Student: The target is an XRE family transcriptional regulator from Bradyrhizobium, possibly just one domain of it: MTIHPAIRLLIAEIEVFRGKTGMSSTAFGTLSLNDPKFVSDLHKGRTPSLSTMDKVRAFMQANDRAPSEHAGAA

The starting binder is this nanobody, numbered sequentially along its chain: QVQLVESGGGLVQAGGSLRLSCAASGFTLSRYTMHWYRQAPGKEREWVAAIISITGSTHYADSVKGRFTISRDNAKNTVYLQMNSLKPEDTAVYYCNVEVFIGGDGDDDYWGQGTQVTVSS

Here is the predicted structure of the unmutated complex.
């Protein structure tokens, strides 16, 4: 099954965000959407609604900080 | 059993190059996003690079962009980190990491034991 290009882009954005923040897939789904399966479901080819994609991107924008550099610097 | 083994670390002069390898077993590497992290003494672990499972696209921390390249060889089930123009601040233990969804939707987070990179000035 081929995953739609827009969903592939969202997956890449999420994976980079998770790498930068140290957040697990389950924590990401829980904190952004109260859906701990969200990330794994995307990898399985499920397609979220446009409003869900907007919520996820808004969550990443609001939390897009490198925690290691900020935690020490104040 | 999922296992990640890093290799290729060592001592190198500033401006030099190293290539790290991360050999994976127990899963098909191309199906999952692979990350490199590093940790210098007294600092928190820092994300370095990722290669995305579905697209194969590559992404980097700002501190390493243009100097480091992540790649994979699916036939060897191995991920690489080519590190060029090395600086003393790149000195760290380098780890590869994968999150695998075995048997469901839970987090199965795996780390290698790490490989030391030391860059002398």
């Amino acid at each position: 099954m081929t995953i739609h290009p827009a969903i592939r882009l969202l997956i890449a954005e999420i994976e980079v965000f998770r790498g930068k923040t140290g957040m697990s897939s389950t924590a990401f789904g829980t904190l952004s959407l109260n859906d701990p399966k969200f990330v794994s479901d995307l990898h399985k080819g499920r397609t979220p609604s446009l409003s869900t994609m907007d919520k996820v991107r808004a969550f990443m924008q609001a939390n897009d900080r490198a925690p290691s550099e900020h935690a020490g610097a104040a | 059993q999922v296992q990640l083994v890093e290799s290729g670390g060592g001592l190198v002069q500033a401006g030099g190059s190293l290539r790290l390898s991360c050999a994976a077993s127990g899963f098909t590497l191309s199906r999952y996003t692979m990350h490199w992290y590093r940790q210098a003494p007294g600092k928190e672990r820092e994300w370095v690079a990722a290669i995305i499972s579905i697209t194969g696209s590559t992404h980097y921390a700002d501190s390493v962009k243009g100097r480091f390249t992540i790649s994979r060889d699916n036939a060897k089930n191995t991920v690489y980190l080519q590190m060029n123009s090395l600086k003393p601040e790149d000195t760290a233990v380098y780890y590869c990491n994968v999150e695998v969804f075995i048997g469901g939707d839970g987090d199965d987070d795996y780390w290698g034991q790490g490989t030391q990179v030391t860059v002398s000035s």

How does it sit?

Tutor: Every structure and outcome here is computed, and none is measured in an assay. The binder lies along a target helix, with CDR2 residues Ile52, Ile54, Thr55 and His59 covering Arg8, Ile11, Ala12 and Val16. Its CDR1 Thr33 meets target Glu15, while framework Trp47 rests on Gly19 and Lys20, and Tyr37 hydrogen-bonds to the Gly19 backbone.

In CDR3, Glu99 forms a salt bridge with target Arg18 and hydrogen-bonds to Ser25. Binder Phe101 lies against Ser25, Ser40 and His43, Asp105 pairs with Lys37, and Asp107 hydrogen-bonds to Ser24 and Thr26.

Student: What do Glu99→Arg, Phe101→Ser and Asp107→Val together do to affinity?

Tutor: They sharply reduce predicted affinity. No reliable pose emerges. Putting arginine where glutamate paired with target Arg18 could cause repulsion, but an aromatic ring and a hydrogen-bonding carboxylate disappear too.

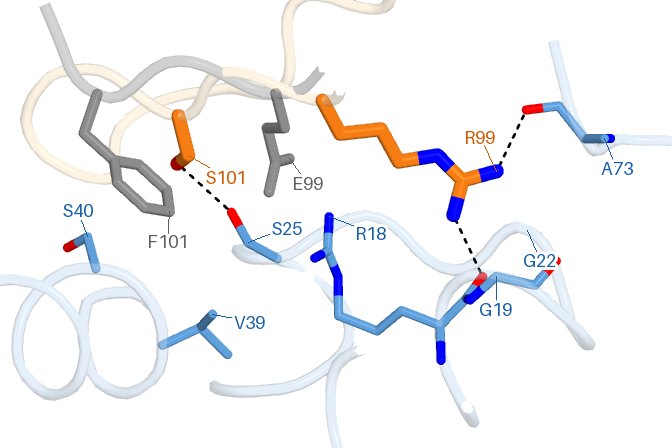
Glu99→Arg and Phe101→Ser near target Arg18, Ser25 and Ser40, with old side chains gray, new ones orange and target residues blue. In every panel, a dashed line is a polar contact in that particular model; the text goes by what most predictions agree on, which may be fewer bonds.

Student: Does Phe101→Tyr alone bind better than the current lead?

Tutor: No, predicted binding is on a par. Both rings lie against target Ser25, Ser40 and His43, so the hydroxyl seems to add little. The starting design remains the lead.

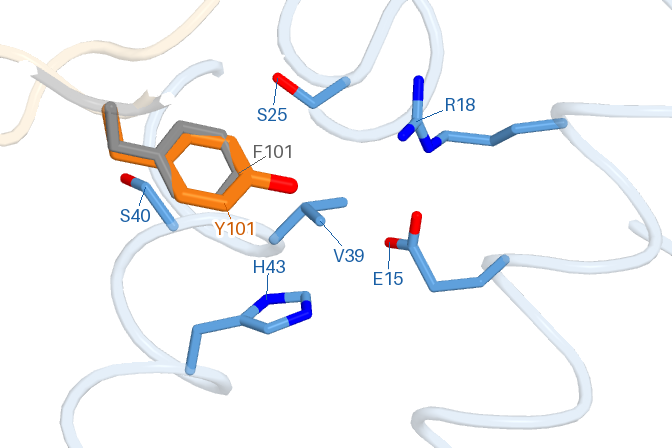
Phe101→Tyr beside target Ser25, Ser40 and His43.

Student: Suppose His35→Met is introduced in CDR1. What happens?

Tutor: Predicted binding weakens greatly. The histidine only grazes target Glu15, Arg18 and Gly19, yet the variant has no dependable pose. Such light contacts don't explain the loss; histidine may support the binder's own shape.

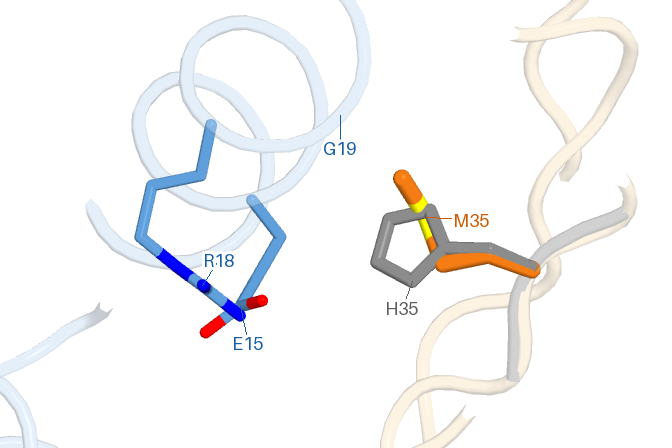
His35→Met, overlaid on the earlier pose, near target Glu15, Arg18 and Gly19.

Student: What do Ile52→Gly and Gly106→Phe do?

Tutor: They lower predicted affinity drastically, leaving the pose uncertain. Glycine removes the side chain covering target Ala12 and may loosen CDR2. Position 106 only brushed target Thr26, and its share of the loss can't be separated.

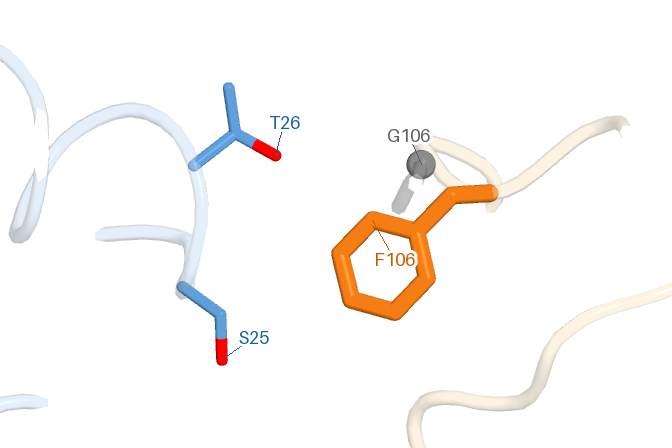
Gly106→Phe, overlaid on the earlier pose, near target Ser25 and Thr26.

Student: Does the variant with Ser57→Lys, Glu99→Ile and Phe101→Leu improve on the lead?

Tutor: No, predicted binding declines steeply, with no convincing placement. Isoleucine can't reproduce glutamate's bonds to target Arg18 and Ser25, a plausible cause. However, the ring at 101 also goes, and a long, charged lysine arrives near target Ala12.

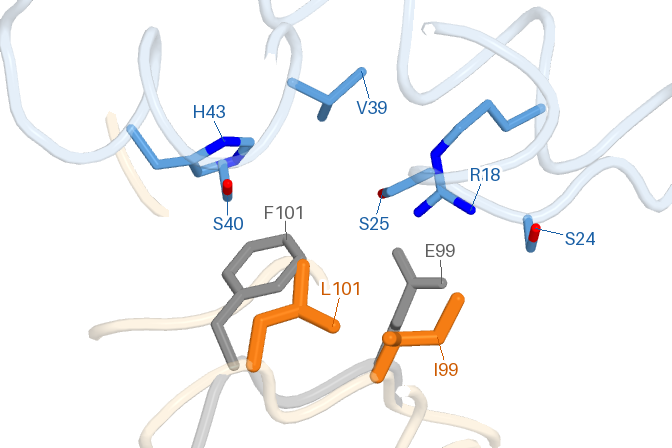
Glu99→Ile and Phe101→Leu, overlaid on the earlier pose, near target Arg18, Ser25 and His43.

Student: Suppose we introduce Ser57→Leu and Phe101→Val?

Tutor: Binding would probably weaken. Ser57 hardly reached target Ala12, while Phe101 had three partners. Either added bulk at 57 or altered packing at 101 could matter, but the pose is too uncertain to tell.

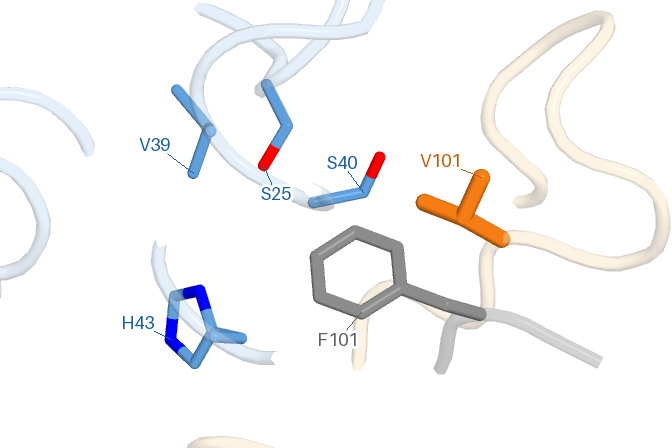
Phe101→Val near target Ser25, Ser40 and His43.

Student: What does Gly106→Tyr do to affinity?

Tutor: It raises predicted affinity, and this variant becomes the lead. Glycine skimmed target Thr26, and tyrosine makes no lasting target contact, though binder Ile54 now also reaches target Ile3. The benefit may be indirect, perhaps through the shape of CDR3.

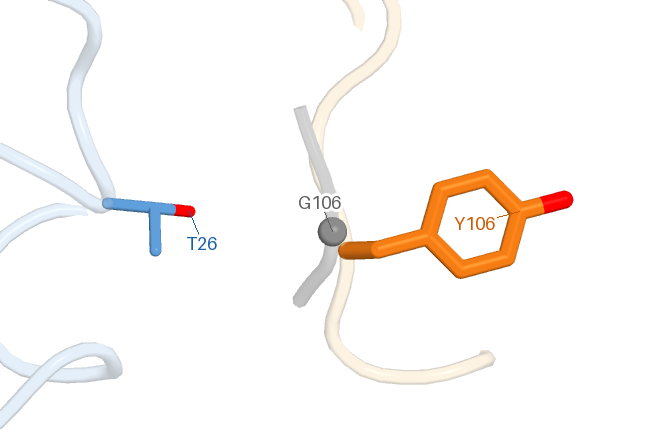
Gly106→Tyr near target Thr26.

Student: Do Ile54→Ser and Phe101→Tyr improve on that?

Tutor: No, predicted binding declines. Tyr101 keeps the ring's contacts and adds a hydrogen bond to target Ser25, but Ser54 gives up isoleucine's packing against target Ile3, Arg8 and Ile11. Since Tyr101 was neutral earlier, that lost packing is the likelier cause in this setting.

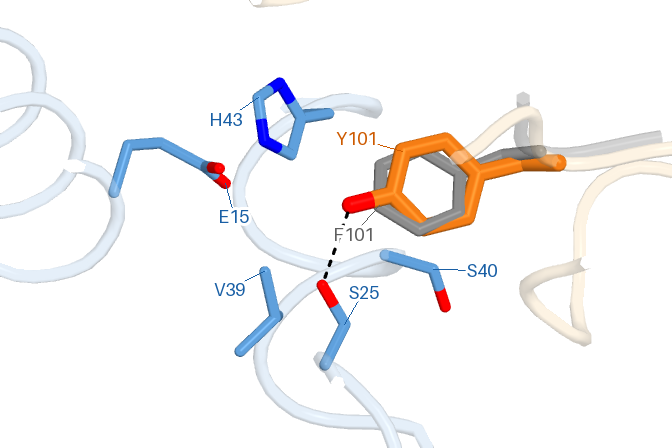
Phe101→Tyr beside target Ser25, Ser40 and His43.

Student: Suppose Thr33→Ser, Ile52→Leu and Ile54→Gly go in together?

Tutor: Binding is expected to weaken. Ser33 and Leu52 keep their contacts with target Glu15 and Ala12, and binder Tyr106 gains one with Lys37. But Gly54 leaves target Ile3, Arg8 and Ile11, and binder Thr55 loses Arg8. Uncovering that patch may be the cost.

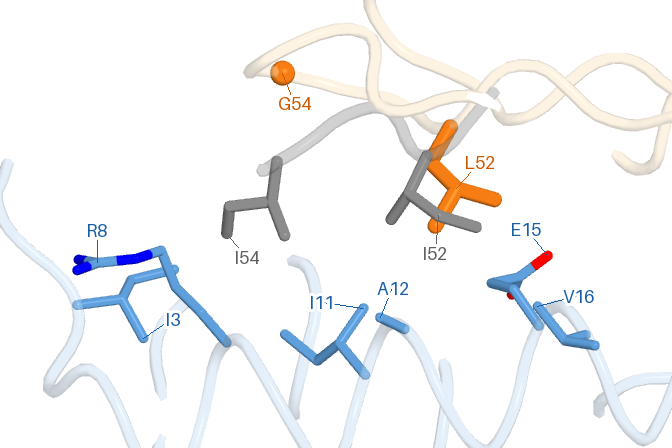
Ile52→Leu and Ile54→Gly near target Ile3, Arg8, Ile11 and Ala12.

Student: What do Thr55→Ile, Phe101→Ala and Asp107→Ser do?

Tutor: They raise predicted affinity, and all three carry forward. Ile55 covers target Ile11 as well as Arg8, while Ile54 withdraws from that patch. Binder Thr33 gains a hydrogen bond to target Glu15, Ile52 packs against Glu15, and Ser53 bonds to His43.

Meanwhile, Ala101 loses the ring's contacts, and Ser107 only skims target Ser25 and Thr26, where aspartate hydrogen-bonded. Those interactions appear dispensable in this combination.

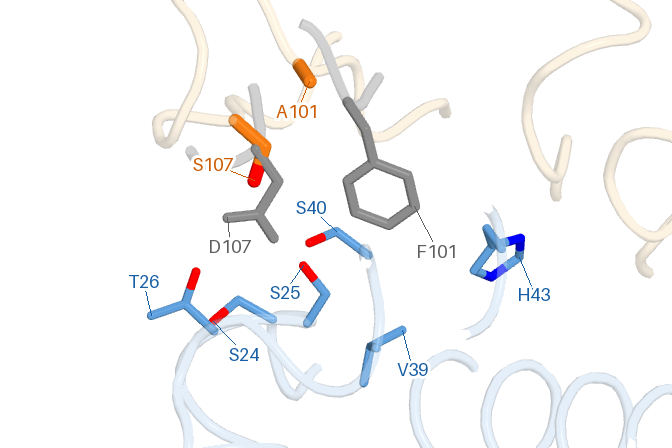
Phe101→Ala and Asp107→Ser near target Ser25, Thr26, Ser40 and His43.

Student: Does Glu99→Trp bind better than this lead?

Tutor: No, predicted binding is far weaker. Tryptophan rests on target Ser25 and Ser40 but loses the Arg18 salt bridge and the Ser25 hydrogen bonds. The binder shifts, and Ile54 replaces Ser53 at target His43. Bulk seems a poor exchange for those polar bonds.

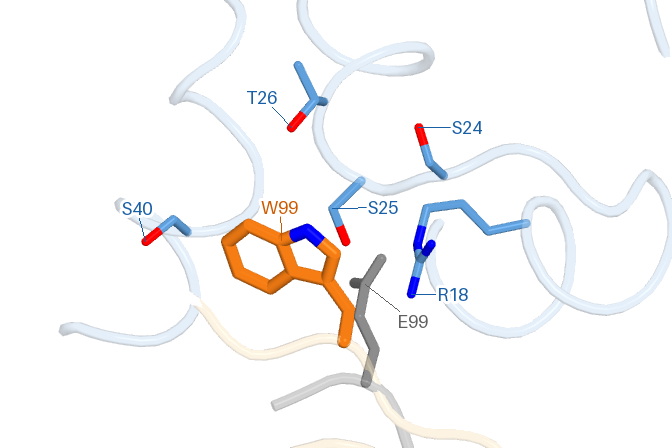
Glu99→Trp near target Arg18, Ser25 and Ser40.

Student: Suppose Ile55→Thr restores the original residue?

Tutor: Binding would probably weaken. Threonine keeps target Arg8 but loses Ile11, and the hydrogen bond from binder Thr33 to target Glu15 disappears. This isolates a benefit of Ile55, probably because its larger, nonpolar side chain suits Ile11 and the hydrocarbon stretch of Arg8.

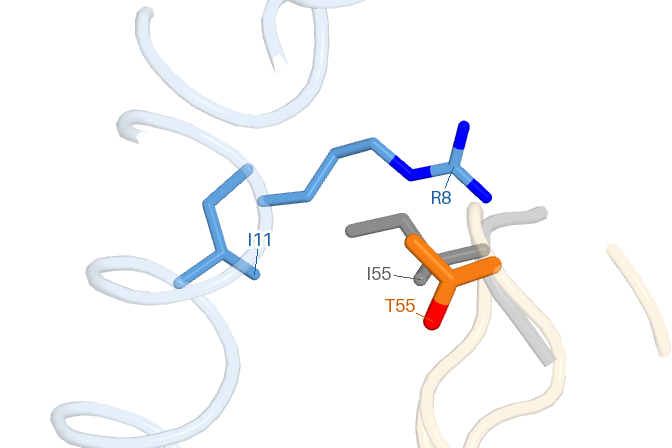
Ile55→Thr beside target Arg8 and Ile11.

Student: What does Glu99→Gln do to affinity?

Tutor: It reduces predicted affinity. Glutamine keeps the hydrogen bonds to target Ser25 and packs against Ser24, but has no charge to pair with Arg18. The pose moves: binder Ile54 gains target Ile3 and His43, Ile55 gains Ala12, and Ser53 loses His43. With side-chain size nearly unchanged, the result suggests the negative charge itself matters.

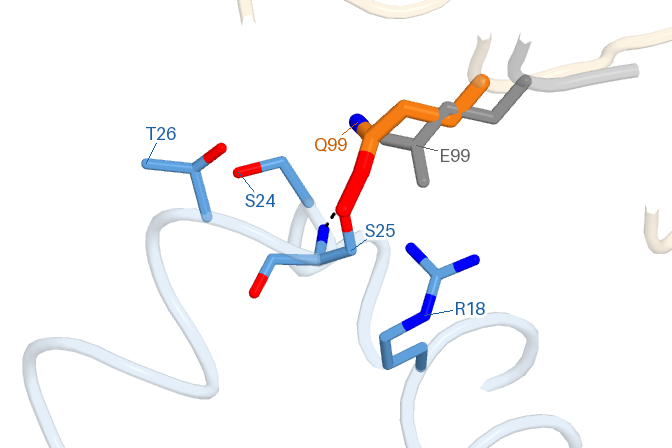
Glu99→Gln near target Arg18, Ser24 and Ser25.

Student: Does the variant with Ile54→Ser and Asp105→Tyr improve on the lead?

Tutor: Yes, predicted binding improves, and it becomes the lead. Ile54 was only brushing target Met1, whereas Ser54 packs against His43 and takes over its hydrogen bond from binder Ser53. Tyr105 trades the salt bridge with target Lys37 for packing on Pro36 and Lys37, whose hydrocarbon parts suit a ring. Binder Ile55 also reaches target Ala12.

Neither substitution is isolated. Serine at 54 may be affordable now, unlike earlier, because Ile55 covers target Ile11.

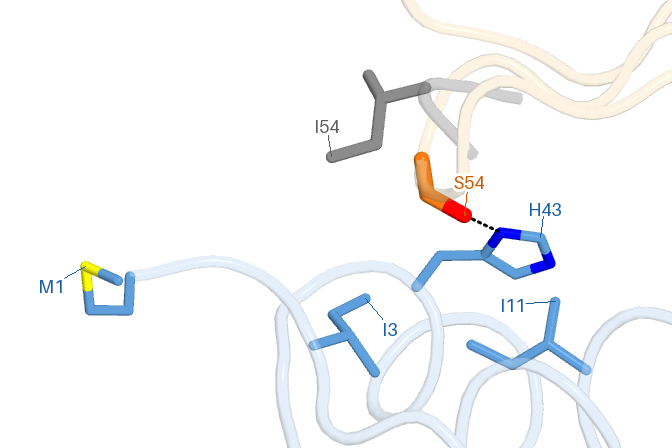
Ile54→Ser near target Met1, Ile3, Ile11 and His43.

Student: Suppose we introduce Ile52→His and Ile55→Tyr?

Tutor: Predicted binding weakens greatly, and no trustworthy pose remains. Ile52 fitted against target Ala12 and Glu15. Ile55 covered Arg8, Ile11 and Ala12, with a backbone hydrogen bond to Arg8. More polar, rigid rings may fit poorly against this helix.

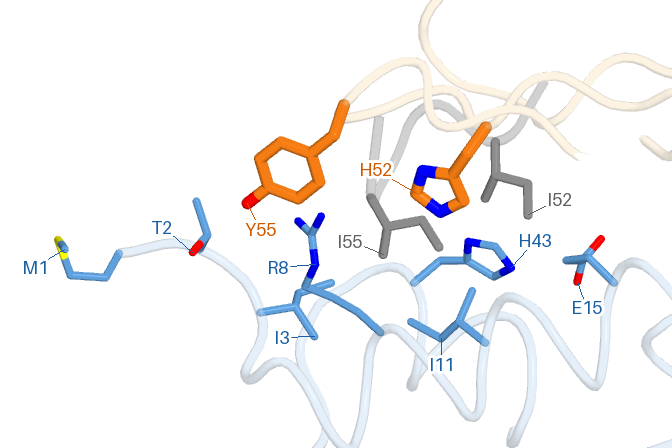
Ile52→His and Ile55→Tyr, overlaid on the earlier pose, near target Arg8, Ile11 and Glu15.

Student: What do His35→Asp, Ser54→Arg and Ile55→Ala do?

Tutor: They cut predicted affinity severely, with no clear pose. Aspartate puts a negative charge near target Glu15, arginine replaces the small partner of His43, and alanine offers little cover for Ile11. Any of them could contribute.

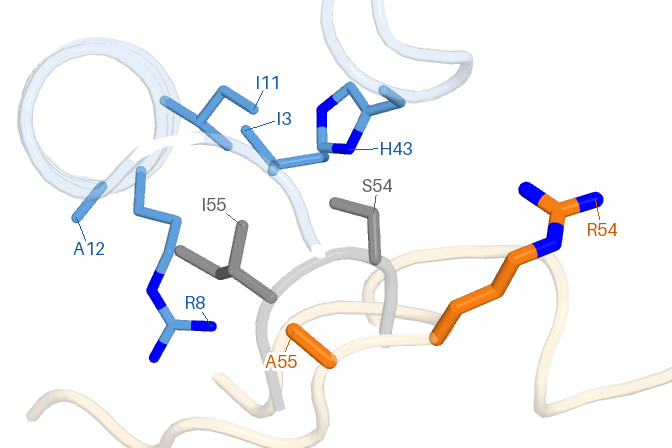
Ser54→Arg and Ile55→Ala, overlaid on the earlier pose, near target Arg8, Ile11 and His43.

Student: Does Tyr106→Gln bind better than the current lead?

Tutor: No, predicted binding declines. Tyrosine merely grazes target Thr26, and glutamine has no persistent partner, so contacts don't explain it. Tyrosine now outperforms both glycine and glutamine, perhaps by organizing the loop.

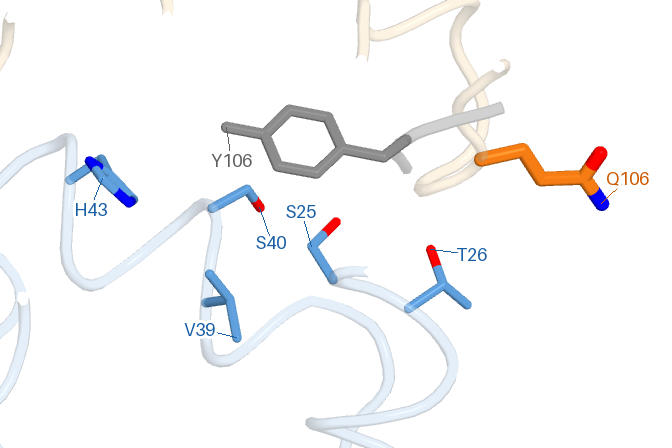
Tyr106→Gln near target Ser25 and Thr26.

Student: Which design comes out best overall?

Tutor: The one carrying Ile54→Ser, Thr55→Ile, Phe101→Ala, Asp105→Tyr, Gly106→Tyr and Asp107→Ser. Its predicted binding is far better than the starting design's, though confidence in the modelled interface is only moderate. Its sequence is: QVQLVESGGGLVQAGGSLRLSCAASGFTLSRYTMHWYRQAPGKEREWVAAIISSIGSTHYADSVKGRFTISRDNAKNTVYLQMNSLKPEDTAVYYCNVEVAIGGYYSDDYWGQGTQVTVSS

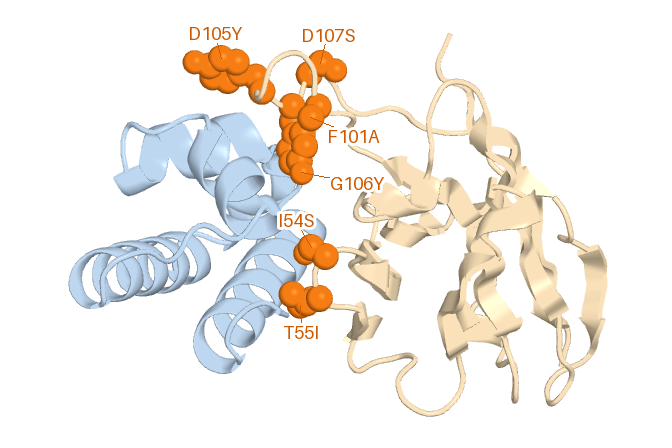
The final complex, with the target pale blue, the binder pale orange and side chains that differ from the start as orange spheres.

Student: What does this target want from a binder?

Tutor: The predictions favor a negatively charged glutamate at binder position 99, serving target Arg18 and Ser25, and isoleucine at 55, covering Arg8, Ile11 and Ala12. They also favor keeping His35 and Tyr106, for reasons the contacts leave open.

Binder Thr33, Ile52, His59, Tyr37 and Trp47 line the rest of that target helix through Lys20, though none is tested alone. Alongside Ile55, the predictions favor a small hydrogen-bonding serine at 54 for target His43 together with tyrosine at 105 for Pro36 and Lys37. Positions 101 and 107 can be small in that setting.

They argue against losing the charge at 99, shrinking 55, or trimming 54 while nothing else covers target Ile11. With less certainty, since these come in combinations, they also disfavor glycine at 52, rings at 52 and 55, and larger side chains at 57.